# Design review: a minibinder for a Stenotrophomonas DUF6869 protein

The target was a DUF6869 domain-containing protein from Stenotrophomonas.

Target sequence: MIDTECMENIAEAWVNFNRLAIDANERDLLTGVLDEVDGIIQRDPGEGWEFIEAVRRMDVDAHLLSNLAAGPLEDYLVVHGEVEIERVECLAKHDPSLRDLLAQTWKNSMSDEVWRRVQRAATSG

Starting binder: NIIKIIIEFIKTIIILIDKLDDVIDEIEKNGEPTEENLRKLNRIYKEFKYEFHNFLIDLEDAIKELQ

Structure prediction before any mutation:
């Protein structure tokens, strides 16, 4: 659906938005990217995960990774966790940085089962 | 230092409250929220979450440096 180059451009826009100061005029011009990312996450678990991975491939600092966890990753788990949690557990087992990201999520509106499994996955290595 | 981190966070929250006030004013004028109003509220909520998480990281780092 969304090709790799387009996904990378969206990820770059999201990262650029998050790097700008809260009161910068340029940031206001980019706020639509938040809506676009929400749509990607809501629409399809495959594309949602691809966006998260696209951001992870970029040269991002701890603040950006925290935003990725608190926003897109947490939203992904809320929307798709019931179906995707096994895959997430499997990936986390072999990926310490993914475990670190999972540890930064909050429960939000996740079911108790999904949340319990997310917490377990965050410590699975 | 820790005091500076807290003050900068408070300044950030004031900016976000001002943005929220603008949206609330629009809703009150219309009598009910529009789709655009709801998108703006969601964006402000996301910005608040991001700034709060960044604040916690900065605060934790500053506390570790004192120890």
């Amino acid at each position: 659906m969304i090709d790799t180059e387009c996904m990378e451009n969206i990820a770059e826009a999201w990262v650029n938005f998050n790097r700008l100061a809260i009161d910068a005029n340029e940031r206001d011009l980019l706020t639509g990217v938040l809506d676009e990312v929400d749509g990607i996450i809501q629409r399809d678990p495959g594309e949602g995960w691809e966006f998260i991975e696209a951001v992870r491939r970029m040269d991002v600092d701890a603040h950006l990774l925290s935003n990725l966890a608190a926003g897109p990753l947490e939203d992904y788990l809320v929307v798709h966790g019931e179906v995707e949690i096994e895959r997430v557990e499997c990936l986390a087992k072999h990926d310490p940085s993914l475990r670190d990201l999972l540890a930064q999520t909050w429960k939000n509106s996740m079911s108790d089962e999904v949340w319990r499994r997310v917490q377990r996955a965050a410590t699975s290595g | 230092n820790i005091i500076k981190i807290i003050i900068e966070f408070i300044k950030t929250i004031i900016i976000l409250i001002d943005k929220l006030d603008d949206v609330i004013d629009e809703i009150e004028k219309n009598g009910e929220p529009t789709e655009e109003n709801l998108r703006k509220l969601n964006r402000i909520y996301k910005e608040f979450k991001y700034e709060f998480h960044n604040f916690l990281i900065d605060l934790e780092d500053a506390i570790k440096e004192l120890q």

All structures and binding outcomes here were computed predictions, not measurements.

## The binder's second helix, from target H63 to D38

Round 1 applied I15V+N54K+D58S to the starting binder. I15, on the first helix, had rested against target I22 and D23. On the second helix, N54 had touched target H63 and D58 had hydrogen-bonded to it. Predicted affinity was far lower. No reliable bound arrangement emerged, so the loss could not be traced to any one swap.

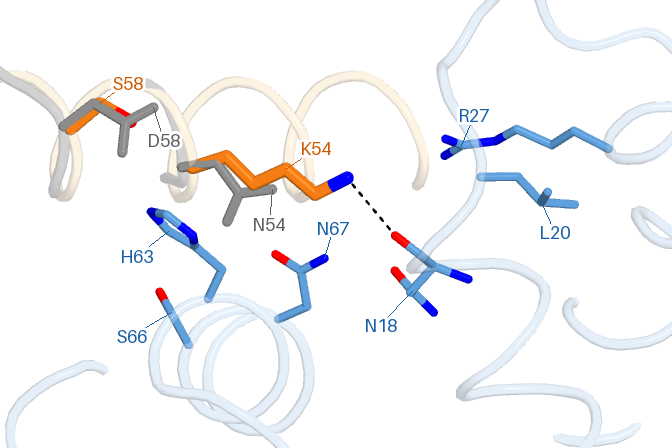
N54K and D58S near target H63, S66 and N67, with old side chains gray, new ones orange and target residues blue. Here and below, any dashes link polar atoms that lie close in one sampled model; the discussion ignores those that don't recur across predictions.

Round 2 tried Y50F, removing the hydroxyl from a ring that lay against target W14, N18, N67 and G71. The swap was predicted to improve binding, and this design became the current lead. F50 traded target W14 for A70 and kept the other contacts. A less polar ring probably suited the surface formed by the target's small A70 and G71.

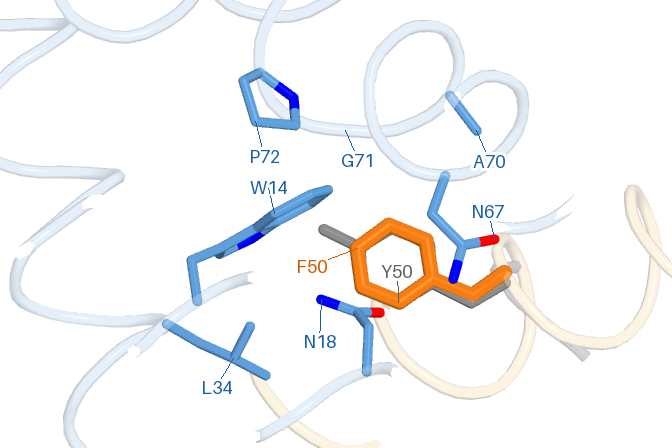
Y50F among target W14, N18, N67, A70 and G71.

In round 3, N54H replaced the asparagine touching target H63. Predicted affinity fell below that of the current lead. H54 hydrogen-bonded to target N67 and the H63 backbone, and binder K49 reached target W106, but binder N42, E47 and F50 lost contacts with target D38, F17 and N18, respectively. Those losses may have outweighed the gains.

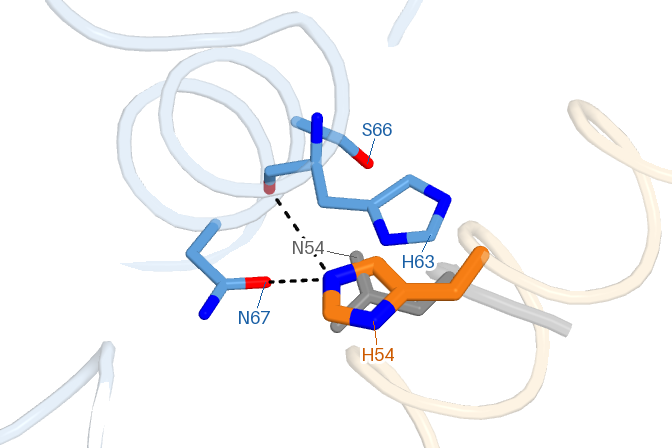
N54H beside target H63, S66 and N67.

Round 4 paired N42K+K46R. N42 had hydrogen-bonded to target D38, while K46 had formed salt bridges with target D38 and D75. Together the swaps were predicted to impair binding. R46 kept the bridges and K42 added its own to D38, yet binder R43 lost its hydrogen bond to target T31, and packing on target F17 and N18 disappeared. Extra positive charge apparently did not compensate.

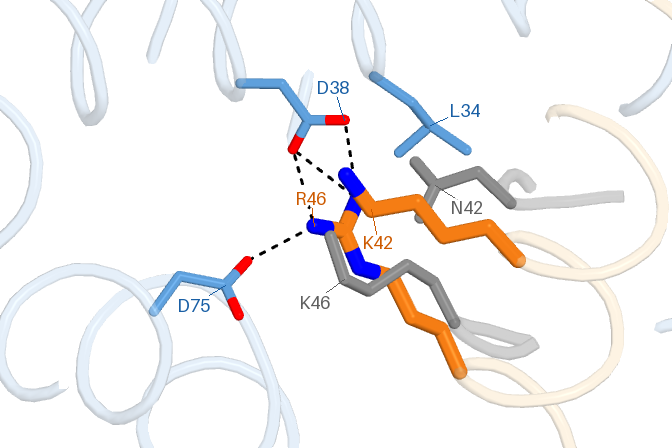
N42K and K46R with target L34, D38 and D75.

Round 5 combined R43Y+K46R+N54H. R43 had hydrogen-bonded to target T31, lain along T31 and L34, and paired with D35; K46 had bridged target D38 and D75, and N54 had touched target H63. Predicted affinity dropped sharply. The binder could not be placed with confidence, leaving no contacts to explain why.

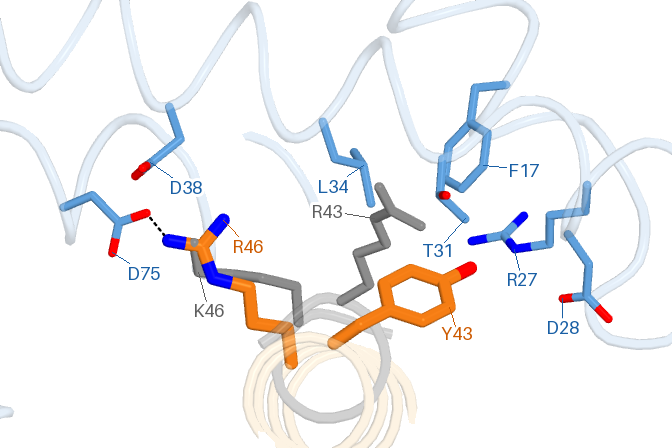
R43Y and K46R near target T31, L34, D38 and D75.

Round 6 made just R43Y+K46R, again replacing the arginine on target T31, L34 and D35 and the lysine between target D38 and D75. Predicted affinity was lower than the current lead's. R46 preserved the bridges, while Y43 touched L34, left T31 and offered D35 only a hydrogen bond. Losing that charge pair was a plausible cost, though neither swap was tested alone. The steeper fall in round 5 suggested that N54H had added harm there.

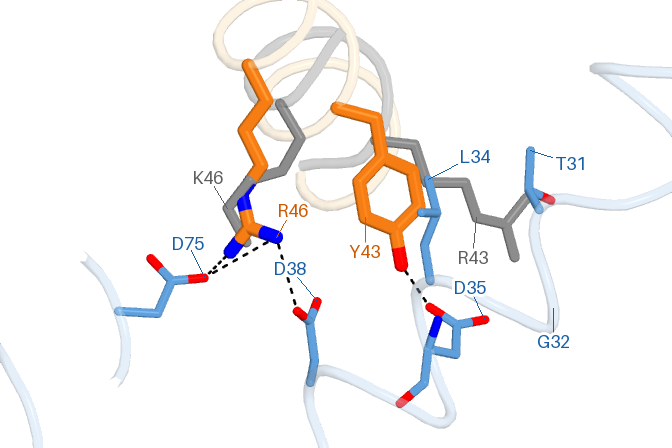
R43Y and K46R facing target T31, L34, D35, D38 and D75.

## Target W106, R27 and the acidic patch

Round 7 turned to H53N, at a histidine that sat against target A70 and W106. Predicted affinity rose, and the swap joined Y50F in the current lead. N53 hydrogen-bonded to target S66, W106 and the Q104 backbone, while binder K49 settled against target E74 and W106. The compact amide seemed to fit these polar groups well enough to offset contacts lost at target F17, T31 and D38.

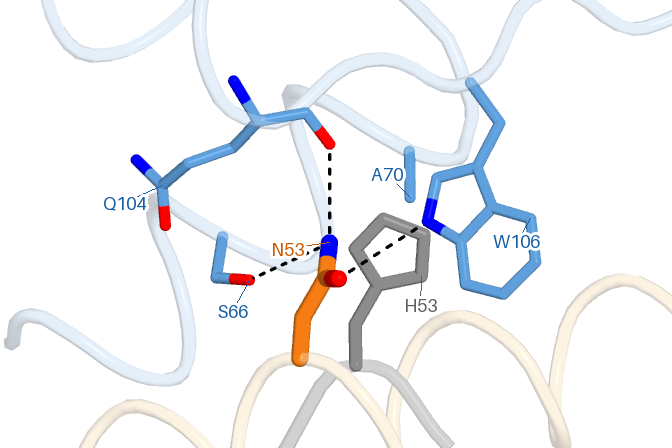
H53N with target S66, A70, Q104 and W106.

In round 8, D61E lengthened a second-helix residue that had no lasting contact with the target. Predicted binding was essentially unchanged, and the swap was not kept. E61 found no steady partner either, which probably explained the indifference.

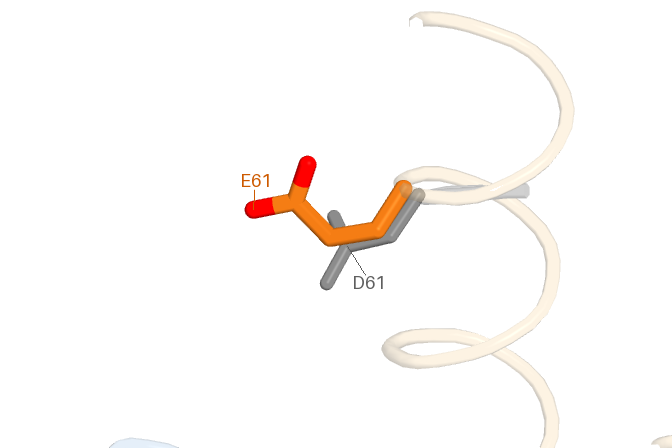
D61E, with no target residue near enough to draw.

Round 9 introduced K46R+E47D. K46 had bridged target D38 and D75, and E47 had touched target I22 and paired with R27. The combination was predicted to improve binding and was carried forward. In this model R46 bridged only D38, D47 held R27 without touching I22, and binder I57 gained target A62. Since K46R had previously appeared only in losing designs, the shorter acid may have been the useful change, but no variant isolated it.

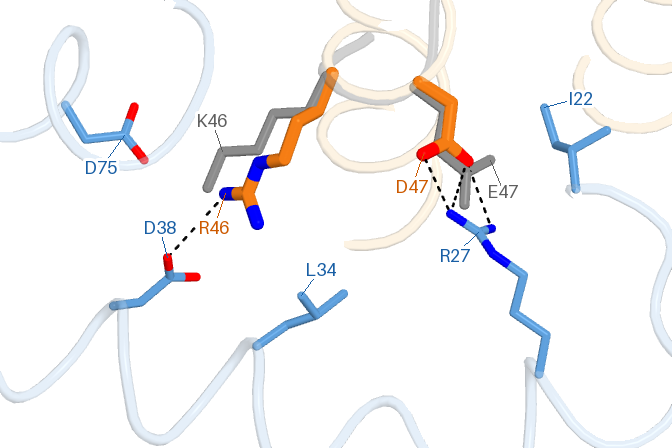
K46R and E47D near target I22, R27, D38 and D75.

Round 10 tested R43P+D47N. In the current lead, R43 touched target T31 and paired with D35, while D47 paired with target R27. Predicted affinity was much lower. P43 made no persistent contact, and N47 touched target I22 but only hydrogen-bonded to R27. The missing salt bridges probably mattered, and proline may also have distorted the helix.

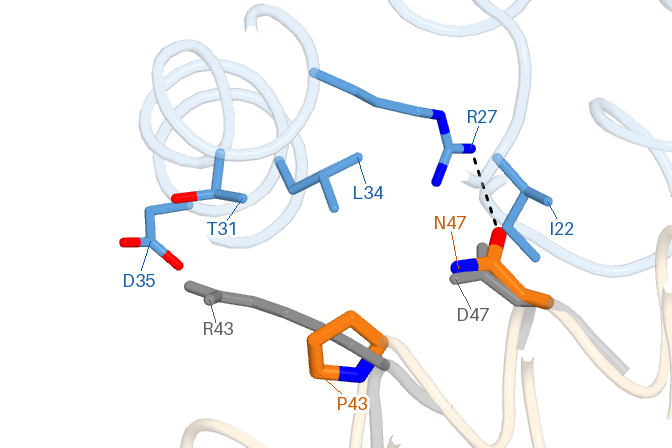
R43P and D47N with target I22, R27, T31 and D35.

## Target H63 to E74 and the I22 loop

Round 11 brought together E32G+E51V+N54H. E32 lay in a binder loop without a steady target partner, E51 grazed target I22, and N54 touched target H63 and hydrogen-bonded to S66. Predicted affinity was higher, and all three swaps entered the current lead. G32 and V51 gained no contacts, whereas H54 kept the old ones and added hydrogen bonds to target N67 and the H63 backbone. N54H alone had lost in round 3, so any benefit from it presumably depended on the accompanying swaps or those adopted since.

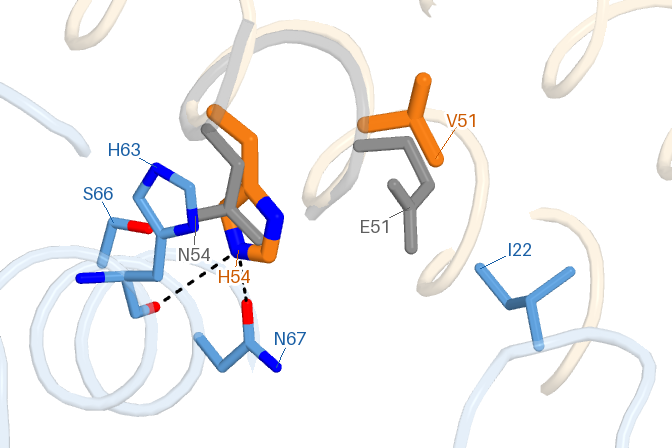
E51V and N54H beside target I22, H63, S66 and N67.

In round 12, K49M replaced a lysine that hydrogen-bonded to the target's A70 backbone, lay against E74 and W106, and formed a salt bridge with E74. The swap was predicted to impair binding. M49 retained only the W106 contact. Binder Y45 picked up a hydrogen bond to target E74, but binder R43 and R46 lost their bridges to target D35 and D38. The site appeared to need lysine's charged tip as well as its long carbon chain.

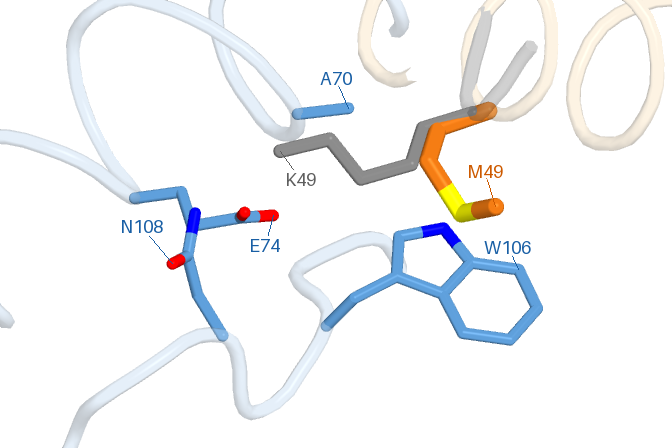
K49M among target A70, E74, W106 and N108.

Round 13 made R46N+H54T+I57K. R46 by then bridged target D38 and D75, H54 hydrogen-bonded to target H63, S66 and N67, and I57 leaned on target H63. A large drop in predicted affinity followed. N46 merely brushed target A70, T54 touched H63 without the hydrogen bonds, and K57 scarcely reached target A62. Each position had given up interactions, so the cost may have been shared.

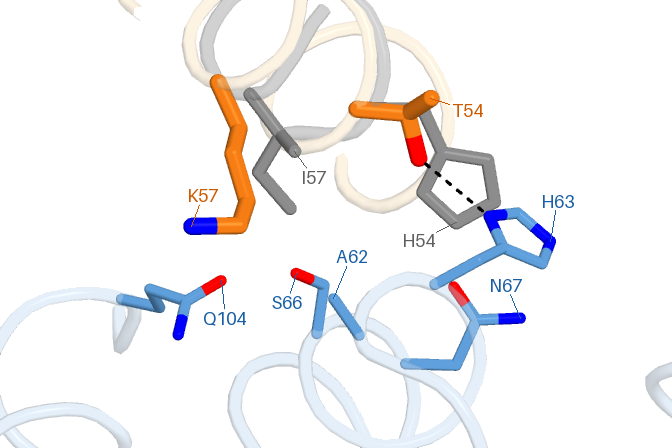
H54T and I57K near target A62, H63, S66 and N67.

Round 14 examined D47A+D58T. D47 had touched target I22 and paired with R27, and D58 had hydrogen-bonded to target H63. These swaps were predicted to impair binding severely. No trustworthy complex was obtained, so it remained an inference that one or both acids helped hold the binder in place.

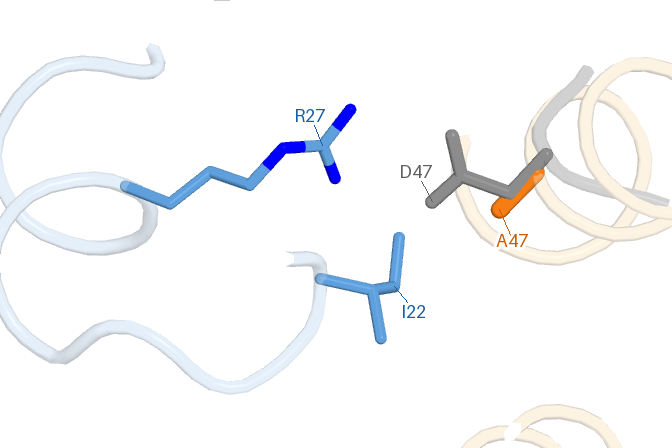
D47A with target I22 and R27.

## The binder's aromatic contacts at target G71 and W106

Round 15 tried R39Y+F50V. R39 had only skimmed target D35, whereas F50 had covered target N67, A70 and G71. Predicted affinity declined. Y39 lay against D35 and hydrogen-bonded to it, but V50 reached only N67. Binder K49 lost its bond to the target's A70 backbone, and binder R43 left target T31 while gaining a bridge to D38. Valine was probably too small to replace the ring, although its effect was not separated from that of R39Y.

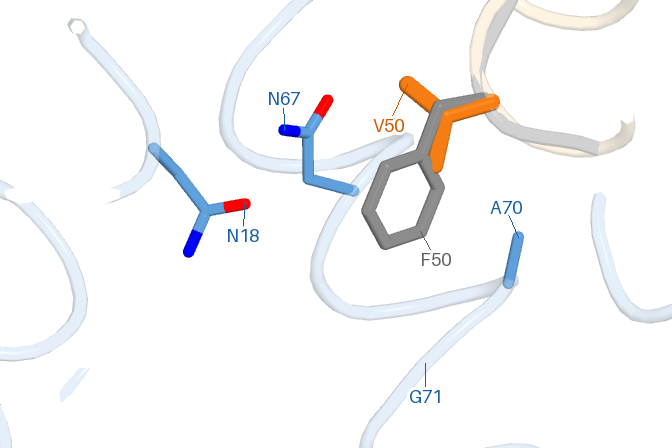
F50V facing target N18, N67, A70 and G71.

In round 16, F52I changed the ring resting on target W106. Predicted affinity stayed about level, and the current lead kept F52. I52 still met W106, suggesting that an aliphatic side chain could serve here, though binder H54 lost its hydrogen bond to target S66.

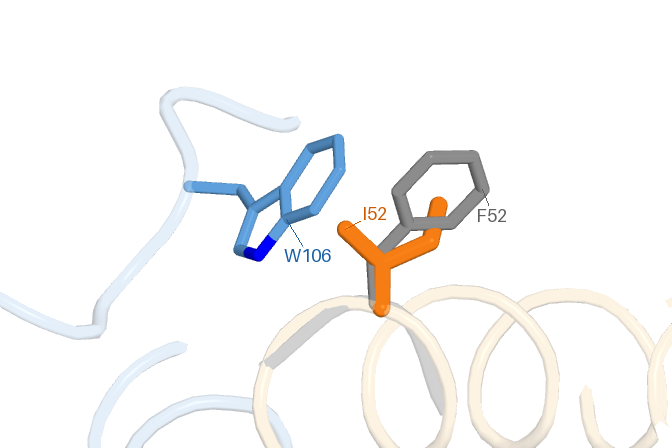
F52I beside target W106.

Round 17 made F52H, replacing the same phenylalanine against target W106. Predicted affinity came out lower. H52 also touched W106, so the contacts alone did not explain the result. With isoleucine tolerated, hydrophobicity seemed to matter more than having a ring.

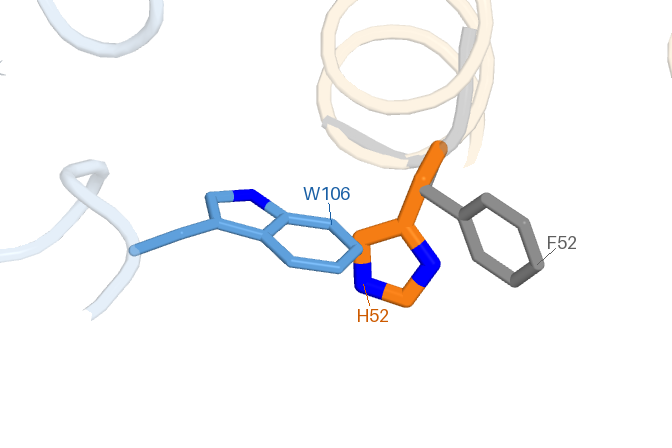
F52H beside target W106.

## The interface as a whole

The best design came from round 11 and carried E32G+K46R+E47D+Y50F+E51V+H53N+N54H. Its interface was modelled with confidence, and its predicted affinity was far higher than the starting binder's.

Final binder: NIIKIIIEFIKTIIILIDKLDDVIDEIEKNGGPTEENLRKLNRIYRDFKFVFNHFLIDLEDAIKELQ

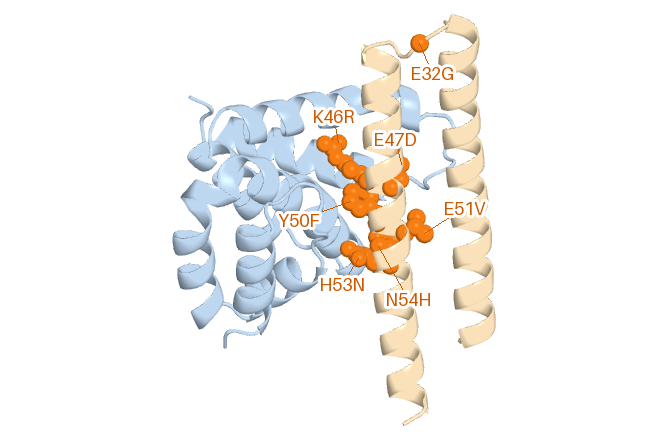
The final complex, with the target pale blue, the binder pale orange and side chains that differ from the start as orange spheres.

The predictions favored an interface carried by the binder's second helix, with first-helix I15, L16 and K19 meeting the target's I22 and D23 loop. Charges were matched along it: binder R43 to target D35, R46 to target D38 and D75, K49 to target E74, and D47 to target R27. Binder position 50 did best with phenylalanine over target A70 and G71, and position 52 with a hydrophobic side chain on target W106. Asparagine at 53 supplied hydrogen bonds to target Q104 and W106. Binder H54, I57 and D58 gathered around target H63, although histidine at 54 was favored only in the later combination.

The predictions argued against an uncharged methionine at binder position 49 and a polar ring at 52. Less directly, because the swaps came in groups, they disfavored neutralizing 43, 46 or 47, putting proline in the helix, shrinking F50, or replacing I57 or D58. New hydrogen bonds or salt bridges did not by themselves ensure higher predicted affinity when contacts elsewhere were lost.